This is a design run against the Rap1a immunity protein domain-containing protein from Mesorhizobium.

Target sequence: MKSFLISLLISTSFATGVHADTDMGRIKFTVAMLADVPILGDTCSVPAEKKAAASAMLYGIIEVHPDFAYIIDEVQAERLARPLTQKQETTYCPVLIRFLDSVLH

Starting design, a nanobody numbered sequentially along its chain: QVQLVESGGGLVQPGGSLRLSCAASGFTFRYNIMGWYRQAPGKQRELVARFLPGFFTDYADSVKGRFTISGDNAKNTVYLQMNSLKPEDTAVYYCNAKVYNPSSPRTFDDYWGQGTQVTVSS

Here is the predicted structure of the unmutated complex.
């Protein structure tokens, strides 16, 4: 494990008293949402350019946080084991699209 | 076509400051790992700073606290603010982009700028 990663974790903690303890949670949540894009991107009508950008961001995060790669596996295994119903897709797809608009813009 | 164009290098006295710019075209920098490397004469190219905006930032130990990598999304441009410069910082500085290759999952193509000379001397 390289010392640069420890510096990243420390550097986010001193800016304000609120941010440090949620930054890893935010990053893990981001990985989880981006991991849905290969499974549900076409179902949710995500444009090809945004699917490509989502993949770039996802694998860029994993390059630095390889210990988060298990989240991709868990999300995708869950989607395979329990596919969303059409009604569930109607509820979820707007959430995925809004999330992608937020993090890719 | 991916292009990276560095600017902002020059001659500066010890203790001085410079800001390097790397204008990116042909891709969107904020989704990709961007970095600054440097190469002094007779030495191997070494990492100075890299980041994936919003997610992580790495610095070489020798520049921590003095250098800051940042980006301007509207200009698709990455910066290196270099403060408290030392003669040891003298090098050609290169912008690097690891651009995700959508045709091959988890594969990145490396792109490099032409370099900009930074000289720290009395």
């Amino acid at each position: 494990m390289k010392s640069f990663l420890i510096s990243l974790l420390i550097s986010t903690s001193f800016a304000t008293g609120v941010h440090a303890d949620t930054d890893m949670g935010r990053i893990k949540f981001t990985v989880a949402m981006l991991a849905d894009v290969p499974i549900l991107g076409d179902t949710c009508s995500v444009p090809a350019e945004k699917k490509a950008a989502a993949s770039a961001m996802l694998y860029g995060i994993i390059e630095v946080h390889p210990d988060f790669a298990y989240i991709i596996d868990e999300v995708q295994a869950e989607r395979l084991a329990r596919p969303l119903t059409q009604k569930q897709e109607t509820t979820y797809c707007p959430v995925l699209i809004r999330f992608l608009d937020s993090v890719l813009h | 076509q991916v292009q990276l164009v560095e600017s902002g290098g020059g001659l500066v006295q010890p203790g001085g400051s410079l800001r390097l710019s790397c204008a990116a075209s042909g891709f969107t920098f904020r989704y990709n790992i961007m970095g600054w490397y440097r190469q002094a004469p007779g030495k191997q190219r070494e990492l100075v700073a890299r980041f994936l905006p919003g997610f992580f930032t790495d610095y070489a130990d020798s520049v921590k606290g003095r250098f800051t990598i940042s980006g301007d999304n509207a200009k698709n441009t990455v910066y290196l603010q270099m403060n408290s410069l030392k003669p040891e910082d003298t090098a050609v500085y290169y912008c690097n982009a690891k651009v995700y290759n959508p045709s091959s999952p988890r594969t990145f193509d490396d792109y490099w700028g032409q370099g900009t000379q930074v000289t720290v001397s009395s």

Nothing here was measured at the bench: the structures are models, and each binding effect was judged in silico from how a model scored the interface.

The first mutant carried Tyr100Phe, and it was predicted to bind more weakly than the starting design, which therefore stayed the working design, the best version so far and the one each new mutant is built on. Tyr100 sits in the nanobody's third CDR loop, where its ring lay against Ser55, Ala56 and Tyr59 on a helix of the target. Phenylalanine keeps the ring and drops only the hydroxyl. The model could not place the new side chain reliably, so the reason is a guess: the hydroxyl may suit the partly polar surroundings offered by Ser55 and Tyr59, although no hydrogen bond from it was seen.

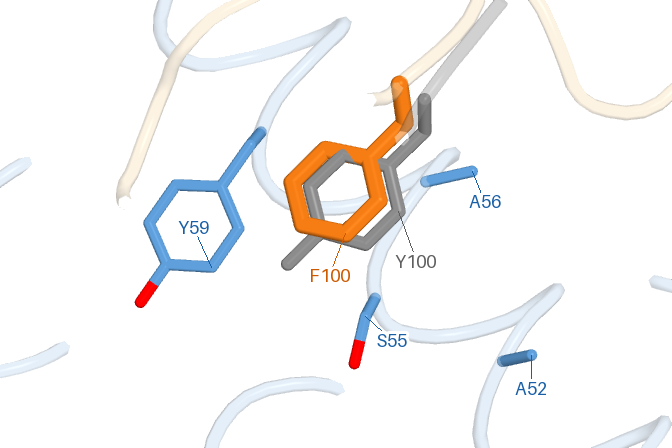
Tyr100Phe, with the old side chain in gray, the new one in orange and the target's residues, including Ser55, Ala56 and Tyr59, in blue. Throughout, dashed lines are the polar contacts of just the one model drawn; the text goes by what most predictions agree on, which may be fewer bonds.

The second mutant carried Phe55Leu, and its modelled interface deteriorated, so the substitution was dropped. Phe55 belongs to the second CDR loop. In the working design it rested on the target's Thr30, Met57 and Ile61, a largely hydrophobic patch. Leucine is hydrophobic too, but it is smaller and has no aromatic ring, so it may have filled that patch less well in this version of the binder. No trustworthy position for the leucine emerged, which leaves the explanation tentative.

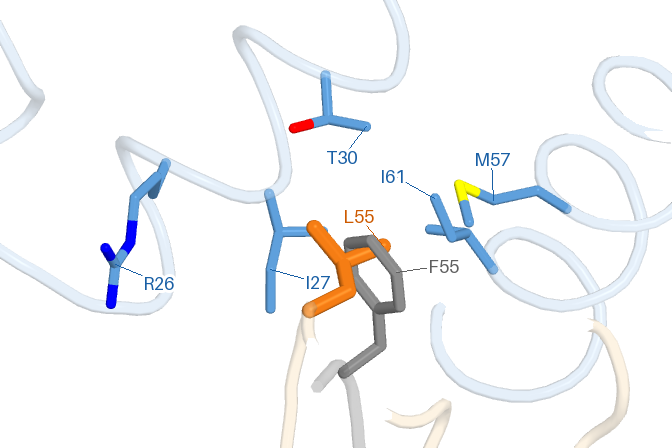
Phe55Leu in the second CDR loop, near the target's Thr30, Met57 and Ile61.

The third mutant carried Tyr100Glu, and it too was expected to bind more weakly than the working design, which was left unchanged. This was the second substitution at Tyr100, the residue lying against the target's Ser55, Ala56 and Tyr59. Glutamate replaces a broad aromatic ring with a short, negatively charged chain. The likely cost is the ring's contact with Ala56 and Tyr59, with no positively charged partner among the residues the tyrosine had touched. The glutamate's own position was too uncertain to read any contacts from it.

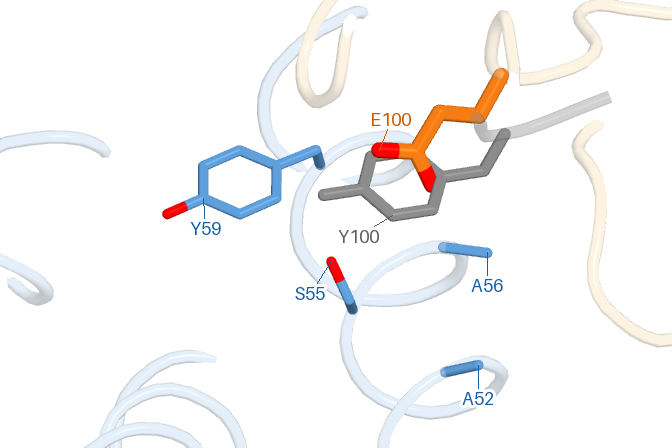
Tyr100Glu in the third CDR loop, facing the target's Ser55, Ala56 and Tyr59.

The fourth mutant carried Phe55Tyr, and the prediction was again weaker binding, so Phe55 was kept. This substitution preserves the ring that sat over the target's Thr30, Met57 and Ile61 and adds a hydroxyl to it. Since Met57 and Ile61 are hydrophobic, a plausible reason is that the extra polar group was poorly accommodated there. The modelled pose of the tyrosine was not dependable enough to check this.

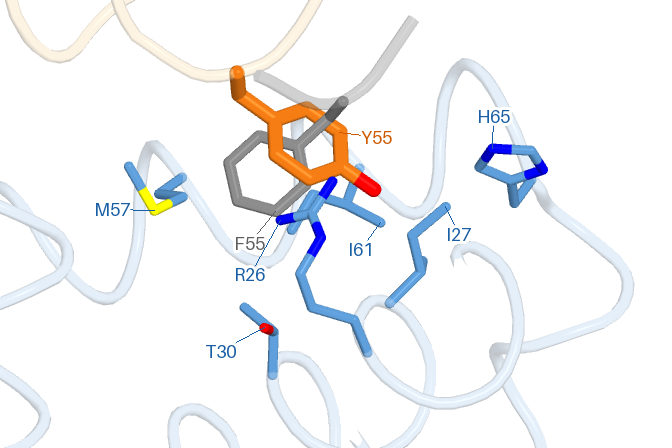
Phe55Tyr in the second CDR loop, near the target's Thr30, Met57 and Ile61.

The fifth mutant carried Tyr100Lys, and its interface was computed to be worse than that of the working design, which did not change. Lysine swaps the ring that had covered the target's Ser55, Ala56 and Tyr59 for a long, flexible, positively charged chain. None of those three residues carries a negative charge to pair with it, so the aromatic contact was probably given up for little in return. Here as well, the model offered no firm placement. Phenylalanine, glutamate and lysine had now all been predicted to be inferior to tyrosine at this position.

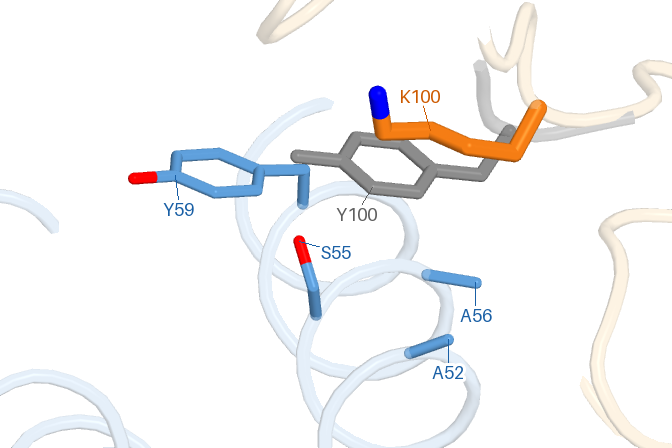
Tyr100Lys in the third CDR loop, facing the target's Ser55, Ala56 and Tyr59.

The sixth mutant combined Arg50Leu + Phe55Gln, and the pair was predicted to bind more weakly, so neither substitution was kept. Both residues are in the second CDR loop. Arg50 had only a marginal contact with the target's Val64, while Phe55 covered Thr30, Met57 and Ile61. Glutamine is polar and lacks a ring, which makes it a doubtful match for that hydrophobic patch. Still, the two changes were made together and neither new side chain was placed with confidence, so the loss cannot be assigned to one of them.

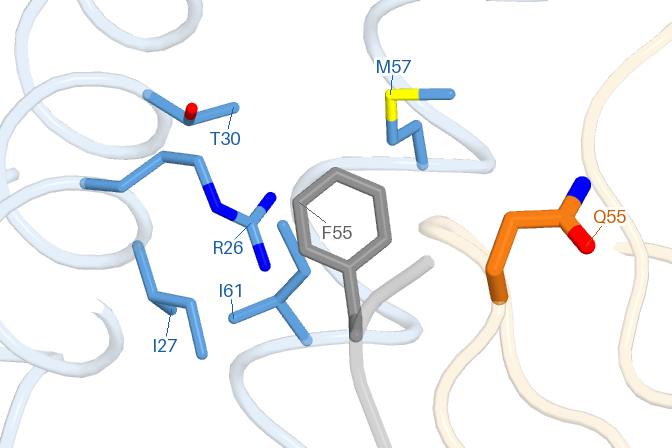
Phe55Gln laid onto the earlier design's pose, near the target's Thr30, Met57 and Ile61.

The seventh mutant combined Ile33Val + Gly54Arg, and its modelled interface improved, so both substitutions entered the working design. Position 33, in the first CDR loop, had touched the target's Gly60 and Glu63; valine kept only Gly60. Position 54, in the second loop, already made a hydrogen bond through its backbone to Arg26 of the target. Arginine kept that bond, and its side chain added hydrogen bonds to the backbone of Ser102 and Val103, near the target's C-terminal end, along with contact against Val103. Elsewhere, the binder's Lys98 came to rest on Glu63 and its Arg106 formed a salt bridge with Asp73. The new polar contacts probably helped, but the pair was never separated.

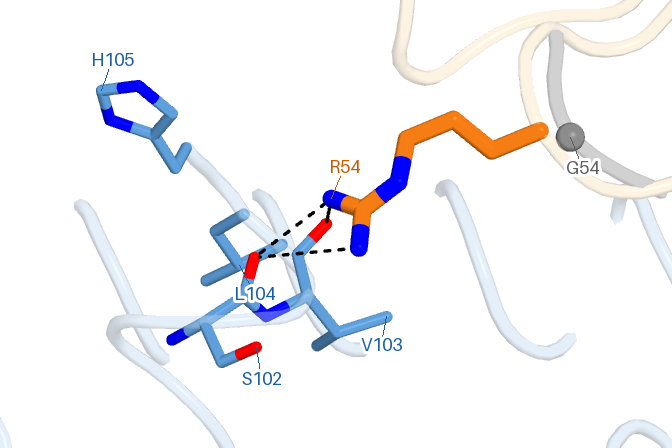
Gly54Arg in the second CDR loop, near the target's Ser102 and Val103.

The eighth mutant carried Phe55Ala, and it was predicted to bind far more weakly than the new working design, so Phe55 remained. Alanine removes nearly all of the side chain that had covered the target's Thr30, Met57 and Ile61. Losing that much hydrophobic surface is a reasonable explanation for so large a drop in this version of the binder. The pose around the alanine was itself unreliable, so the model does not show what took the ring's place.

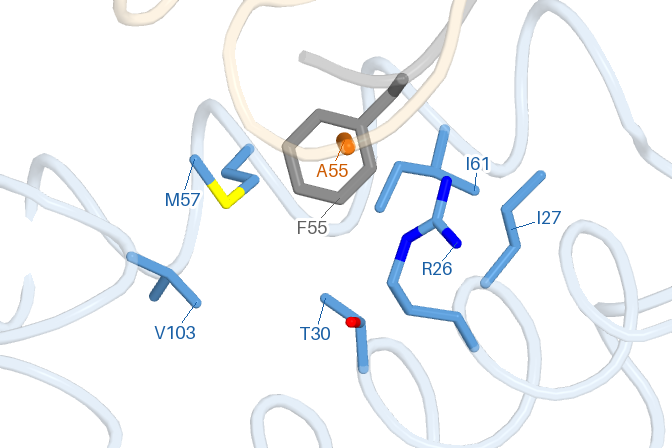
Phe55Ala in the second CDR loop, near the target's Thr30, Met57 and Ile61.

The ninth mutant carried Phe108Asn, and it was predicted to bind more tightly, so asparagine was carried forward. Phe108, in the third CDR loop, had lain against the target's Tyr59 and Gly60. Asn108 stayed against Tyr59, and its side chain gained a hydrogen bond to the backbone of Ala56. Around it, the binder's Arg30 reached the backbone of His105, Arg50 settled on Val64, and Lys98 formed a salt bridge with Glu63. Leu52 lost its contact with Gly60, and Phe55 its contact with Ile61. The likeliest reason for the gain is that a small polar side chain could bond where the ring could only pack.

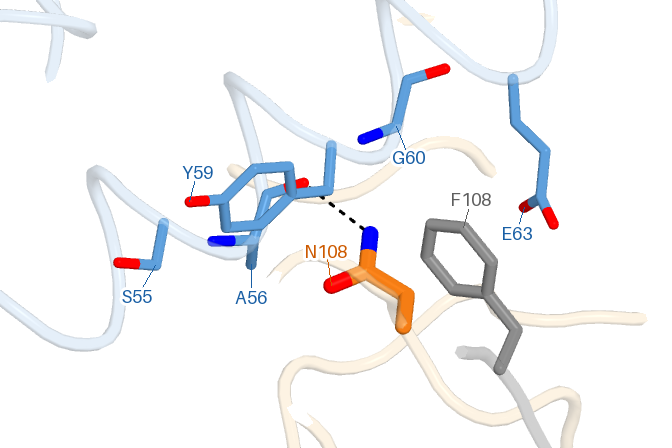
Phe108Asn in the third CDR loop, near the target's Ala56, Tyr59 and Gly60.

The tenth mutant carried Phe55Ala, tried once more but now alongside Asn108, and this time the modelled interface improved, so alanine was kept. Phe55 had by now shifted to touch the target's Thr30, Met57 and Val103. Ala55 made a backbone hydrogen bond to Arg26 and sat against Ile61. The binder's Leu52 gained contacts with Met57 and Gly60, and Arg54 gained one with Val103. There were losses too: Arg54's backbone bond to Arg26, the salt bridge between Lys98 and Glu63, and Asn108's bond to the backbone of Ala56. Better packing by Leu52 may have contributed, but the contacts do not fully explain why the same substitution changed from harmful to helpful.

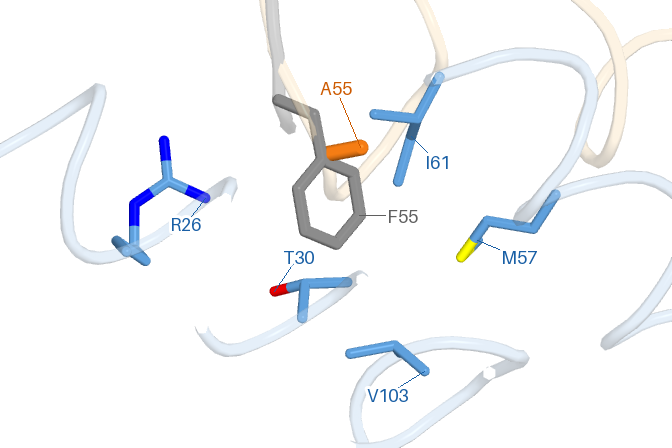
Phe55Ala in the design carrying Asn108, near the target's Arg26, Met57, Ile61 and Val103.

The eleventh mutant carried Ala55Leu, and it was predicted to bind more weakly than the working design, so alanine stayed. Leucine offered more hydrophobic surface and touched the target's Thr30 as well as Ile61. However, the backbone hydrogen bond from position 55 to Arg26 disappeared. So did the binder's contact between Arg54 and Val103 and the hydrogen bond from Arg106 to Tyr59. The added bulk probably did not repay those losses.

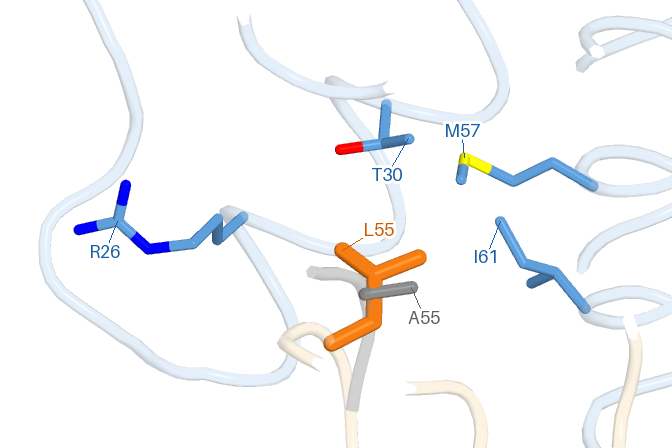
Ala55Leu in the second CDR loop, near the target's Arg26, Thr30 and Ile61.

The twelfth mutant combined Arg50Tyr + Asp58Ser, and the prediction was much weaker binding, so both original residues were retained. Arg50 lay against the target's Val64, and Asp58 only grazed the same residue. The pair removes one positive and one negative charge from the binder. Such modest contacts do not account for so steep a fall, neither new side chain was confidently placed, and nothing shows which substitution mattered more.

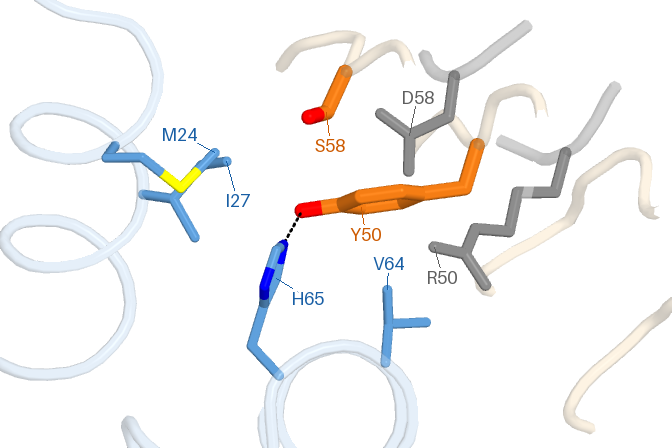
Arg50Tyr + Asp58Ser in the binder, near the target's Ile27 and Val64.

The thirteenth mutant carried Phe56Leu, and its interface was predicted to deteriorate badly, so Phe56 was kept. This second-loop ring had covered the target's Ile27, Ile61 and Val64. Leucine touched only Arg26 and Ile27, and the binder's whole pose shifted. Tyr31 lost its backbone-to-backbone hydrogen bond with Met57, and Leu52 lost Met57 and Gly60. The smaller side chain, without a ring, was probably unable to cover the same hydrophobic surface.

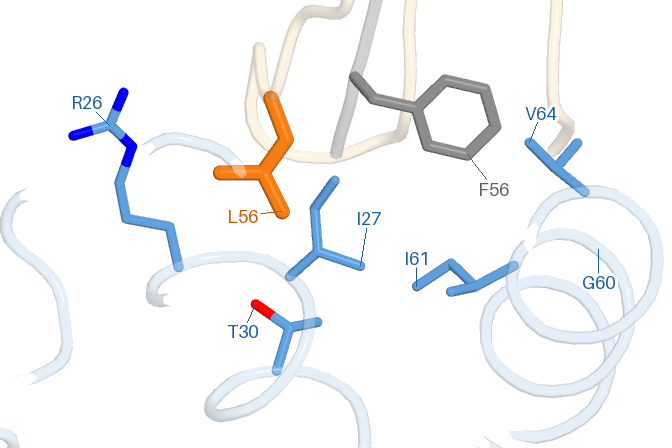
Phe56Leu in the second CDR loop, near the target's Ile27, Ile61 and Val64.

The fourteenth mutant carried Leu52Tyr, and it was predicted to bind far more weakly, which left Leu52 in place. Leu52 sat against the target's Met57, Gly60 and Ile61. Tyrosine is larger and brings a polar hydroxyl, so it may simply have been too bulky for a spot the leucine already filled. With no dependable pose for the tyrosine, that remains a suggestion.

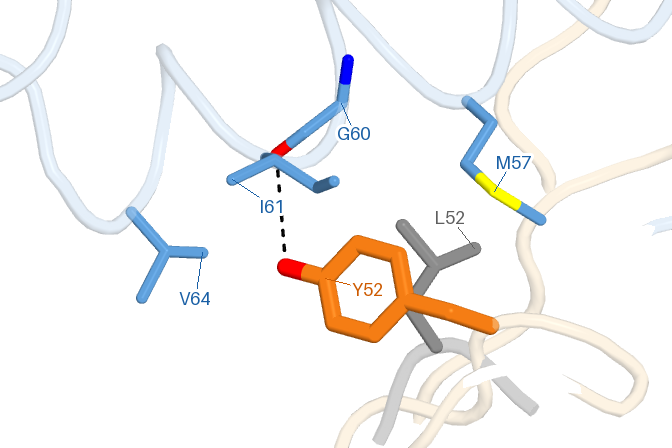
Leu52Tyr in the second CDR loop, near the target's Met57, Gly60 and Ile61.

The fifteenth mutant carried Ala55Ile, and it was predicted to bind more tightly, so isoleucine joined the working design. It preserved the backbone hydrogen bond to the target's Arg26 and the contact with Ile61, and added contacts with Met57 and Val103. Leucine has the same number of atoms but had lost the backbone bond, so the shape of the side chain, as well as its greasiness, appears to matter here.

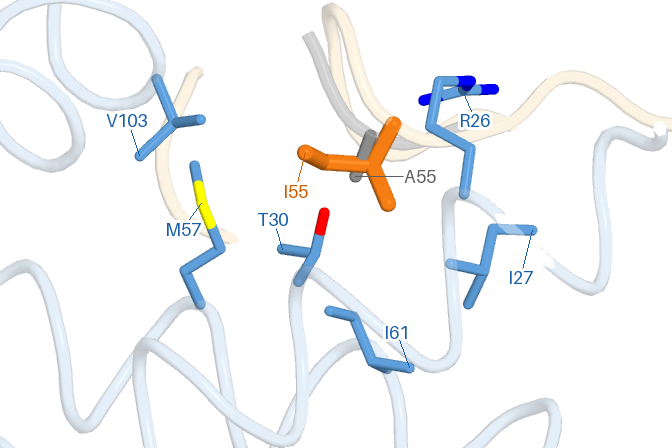
Ala55Ile in the second CDR loop, near the target's Arg26, Met57, Ile61 and Val103.

The sixteenth mutant carried Tyr31Arg, and it was predicted to bind far more weakly, so the tyrosine stayed. Tyr31, in the first CDR loop, touched the target's Ala53 and Leu104, bonded through its side chain to the backbone of Leu104, and shared a backbone-to-backbone hydrogen bond with Met57. Arginine kept all but the last and added a salt bridge with Glu49. Meanwhile, the binder's Ile55 moved from Met57 and Ile61 toward Ile27 and Thr30, Phe56 picked up Asp23, and Leu52 lost Gly60. The new charge pair evidently did not make up for the lost ring and the disturbed neighbors, at least in the model.

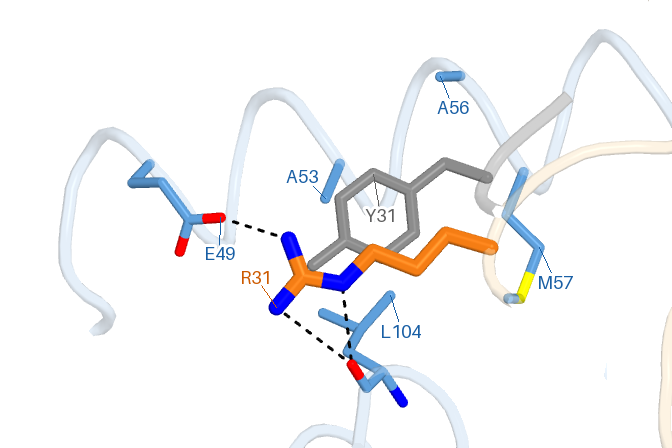
Tyr31Arg in the first CDR loop, near the target's Glu49, Ala53, Met57 and Leu104.

The seventeenth mutant carried Asn108Phe, restoring the starting residue, and its interface was predicted to be far worse, so asparagine was kept. In the working design, Asn108 hydrogen-bonded to the backbone of the target's Tyr59 and to Glu63. Phenylalanine packed against Tyr59, Gly60 and Glu63 but could make neither bond with its side chain. Tyr31's backbone bond to Met57 and Leu52's contact with Gly60 also vanished. The likely lesson is that polarity serves better than bulk beside Glu63.

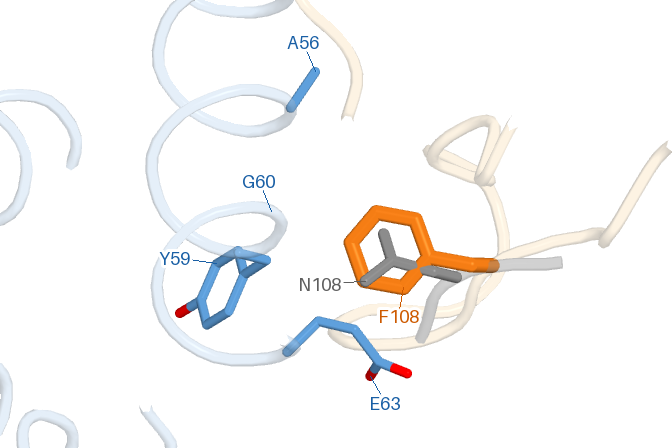
Asn108Phe in the third CDR loop, near the target's Tyr59, Gly60 and Glu63.

The eighteenth mutant combined Arg30Gly + Arg106Leu, and it was predicted to bind far more weakly, so both arginines were retained. Arg30 had hydrogen-bonded to the backbone of the target's Leu104 and His105. Arg106 had bonded to Tyr59, packed against it, and formed a salt bridge with Asp73. Neither glycine nor leucine has a side chain able to make such polar contacts, which probably explains much of the loss. Neither replacement was placed reliably, and the share belonging to each is unknown.

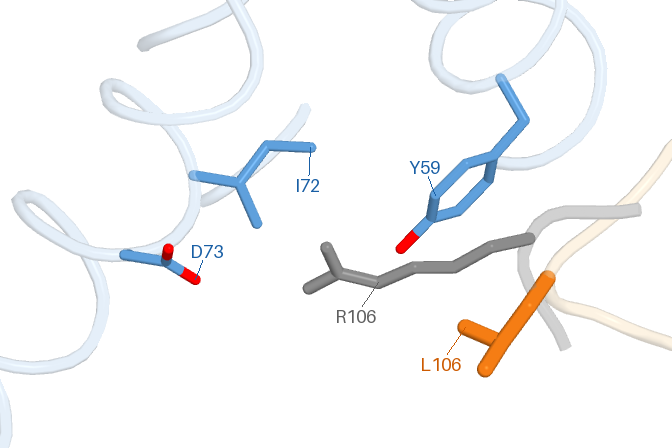
Arg106Leu in the third CDR loop, near the target's Tyr59 and Asp73.

The best design overall was therefore the one reached with Ala55Ile. It differs from the start by Ile33Val, Gly54Arg, Phe55Ile and Phe108Asn, and it is predicted to bind far more tightly than the starting design.

Final design: QVQLVESGGGLVQPGGSLRLSCAASGFTFRYNVMGWYRQAPGKQRELVARFLPRIFTDYADSVKGRFTISGDNAKNTVYLQMNSLKPEDTAVYYCNAKVYNPSSPRTNDDYWGQGTQVTVSS

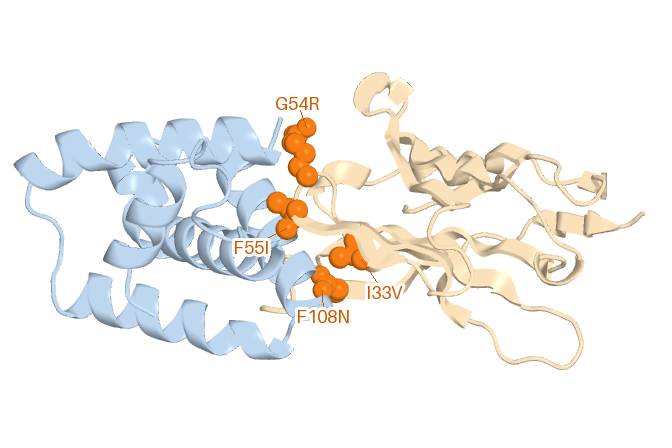
The whole final complex, with the target in pale blue, the binder in pale orange and the side chains that differ from the start as orange spheres.

What does this target want from a binder? The predictions favor a hydrophobic center with polar contacts around it. At the center, the target's Ile27, Met57, Gly60, Ile61 and Val64 are met by the second CDR loop. Position 52 favors leucine over the bulkier tyrosine, and position 56 favors phenylalanine over the smaller leucine. Position 55 depends on its surroundings: phenylalanine beat several alternatives early on, but once Asn108 was present alanine did better, and isoleucine better still. Leucine fell short in both settings.

Two tyrosines also look valuable. Tyr100, against Ser55, Ala56 and Tyr59, outperformed phenylalanine, glutamate and lysine, so both its ring and its hydroxyl seem to count. Tyr31, against Ala53 and Leu104, outperformed arginine even though the arginine found a charged partner.

Around the edge, polar side chains earn their place. Asparagine at 108 was favored over phenylalanine in both directions of the swap. Arginine at 54 reaches the backbone near the target's C-terminal end, though it was tested only together with Ile33Val. Arginines at 30 and 106 appear important as a pair, with Asp73 a natural partner for the latter. Arg50 and Asp58 are best left alone, without a clear reason from their contacts.

The things to avoid, on these predictions, are trading away the ring at 31, 56 or 100, crowding position 52, and replacing the polar side chain at 108 with a greasy one. Position 55 adds a broader caution: a substitution that fails in one version of a binder may be worth retrying after its neighbors have changed.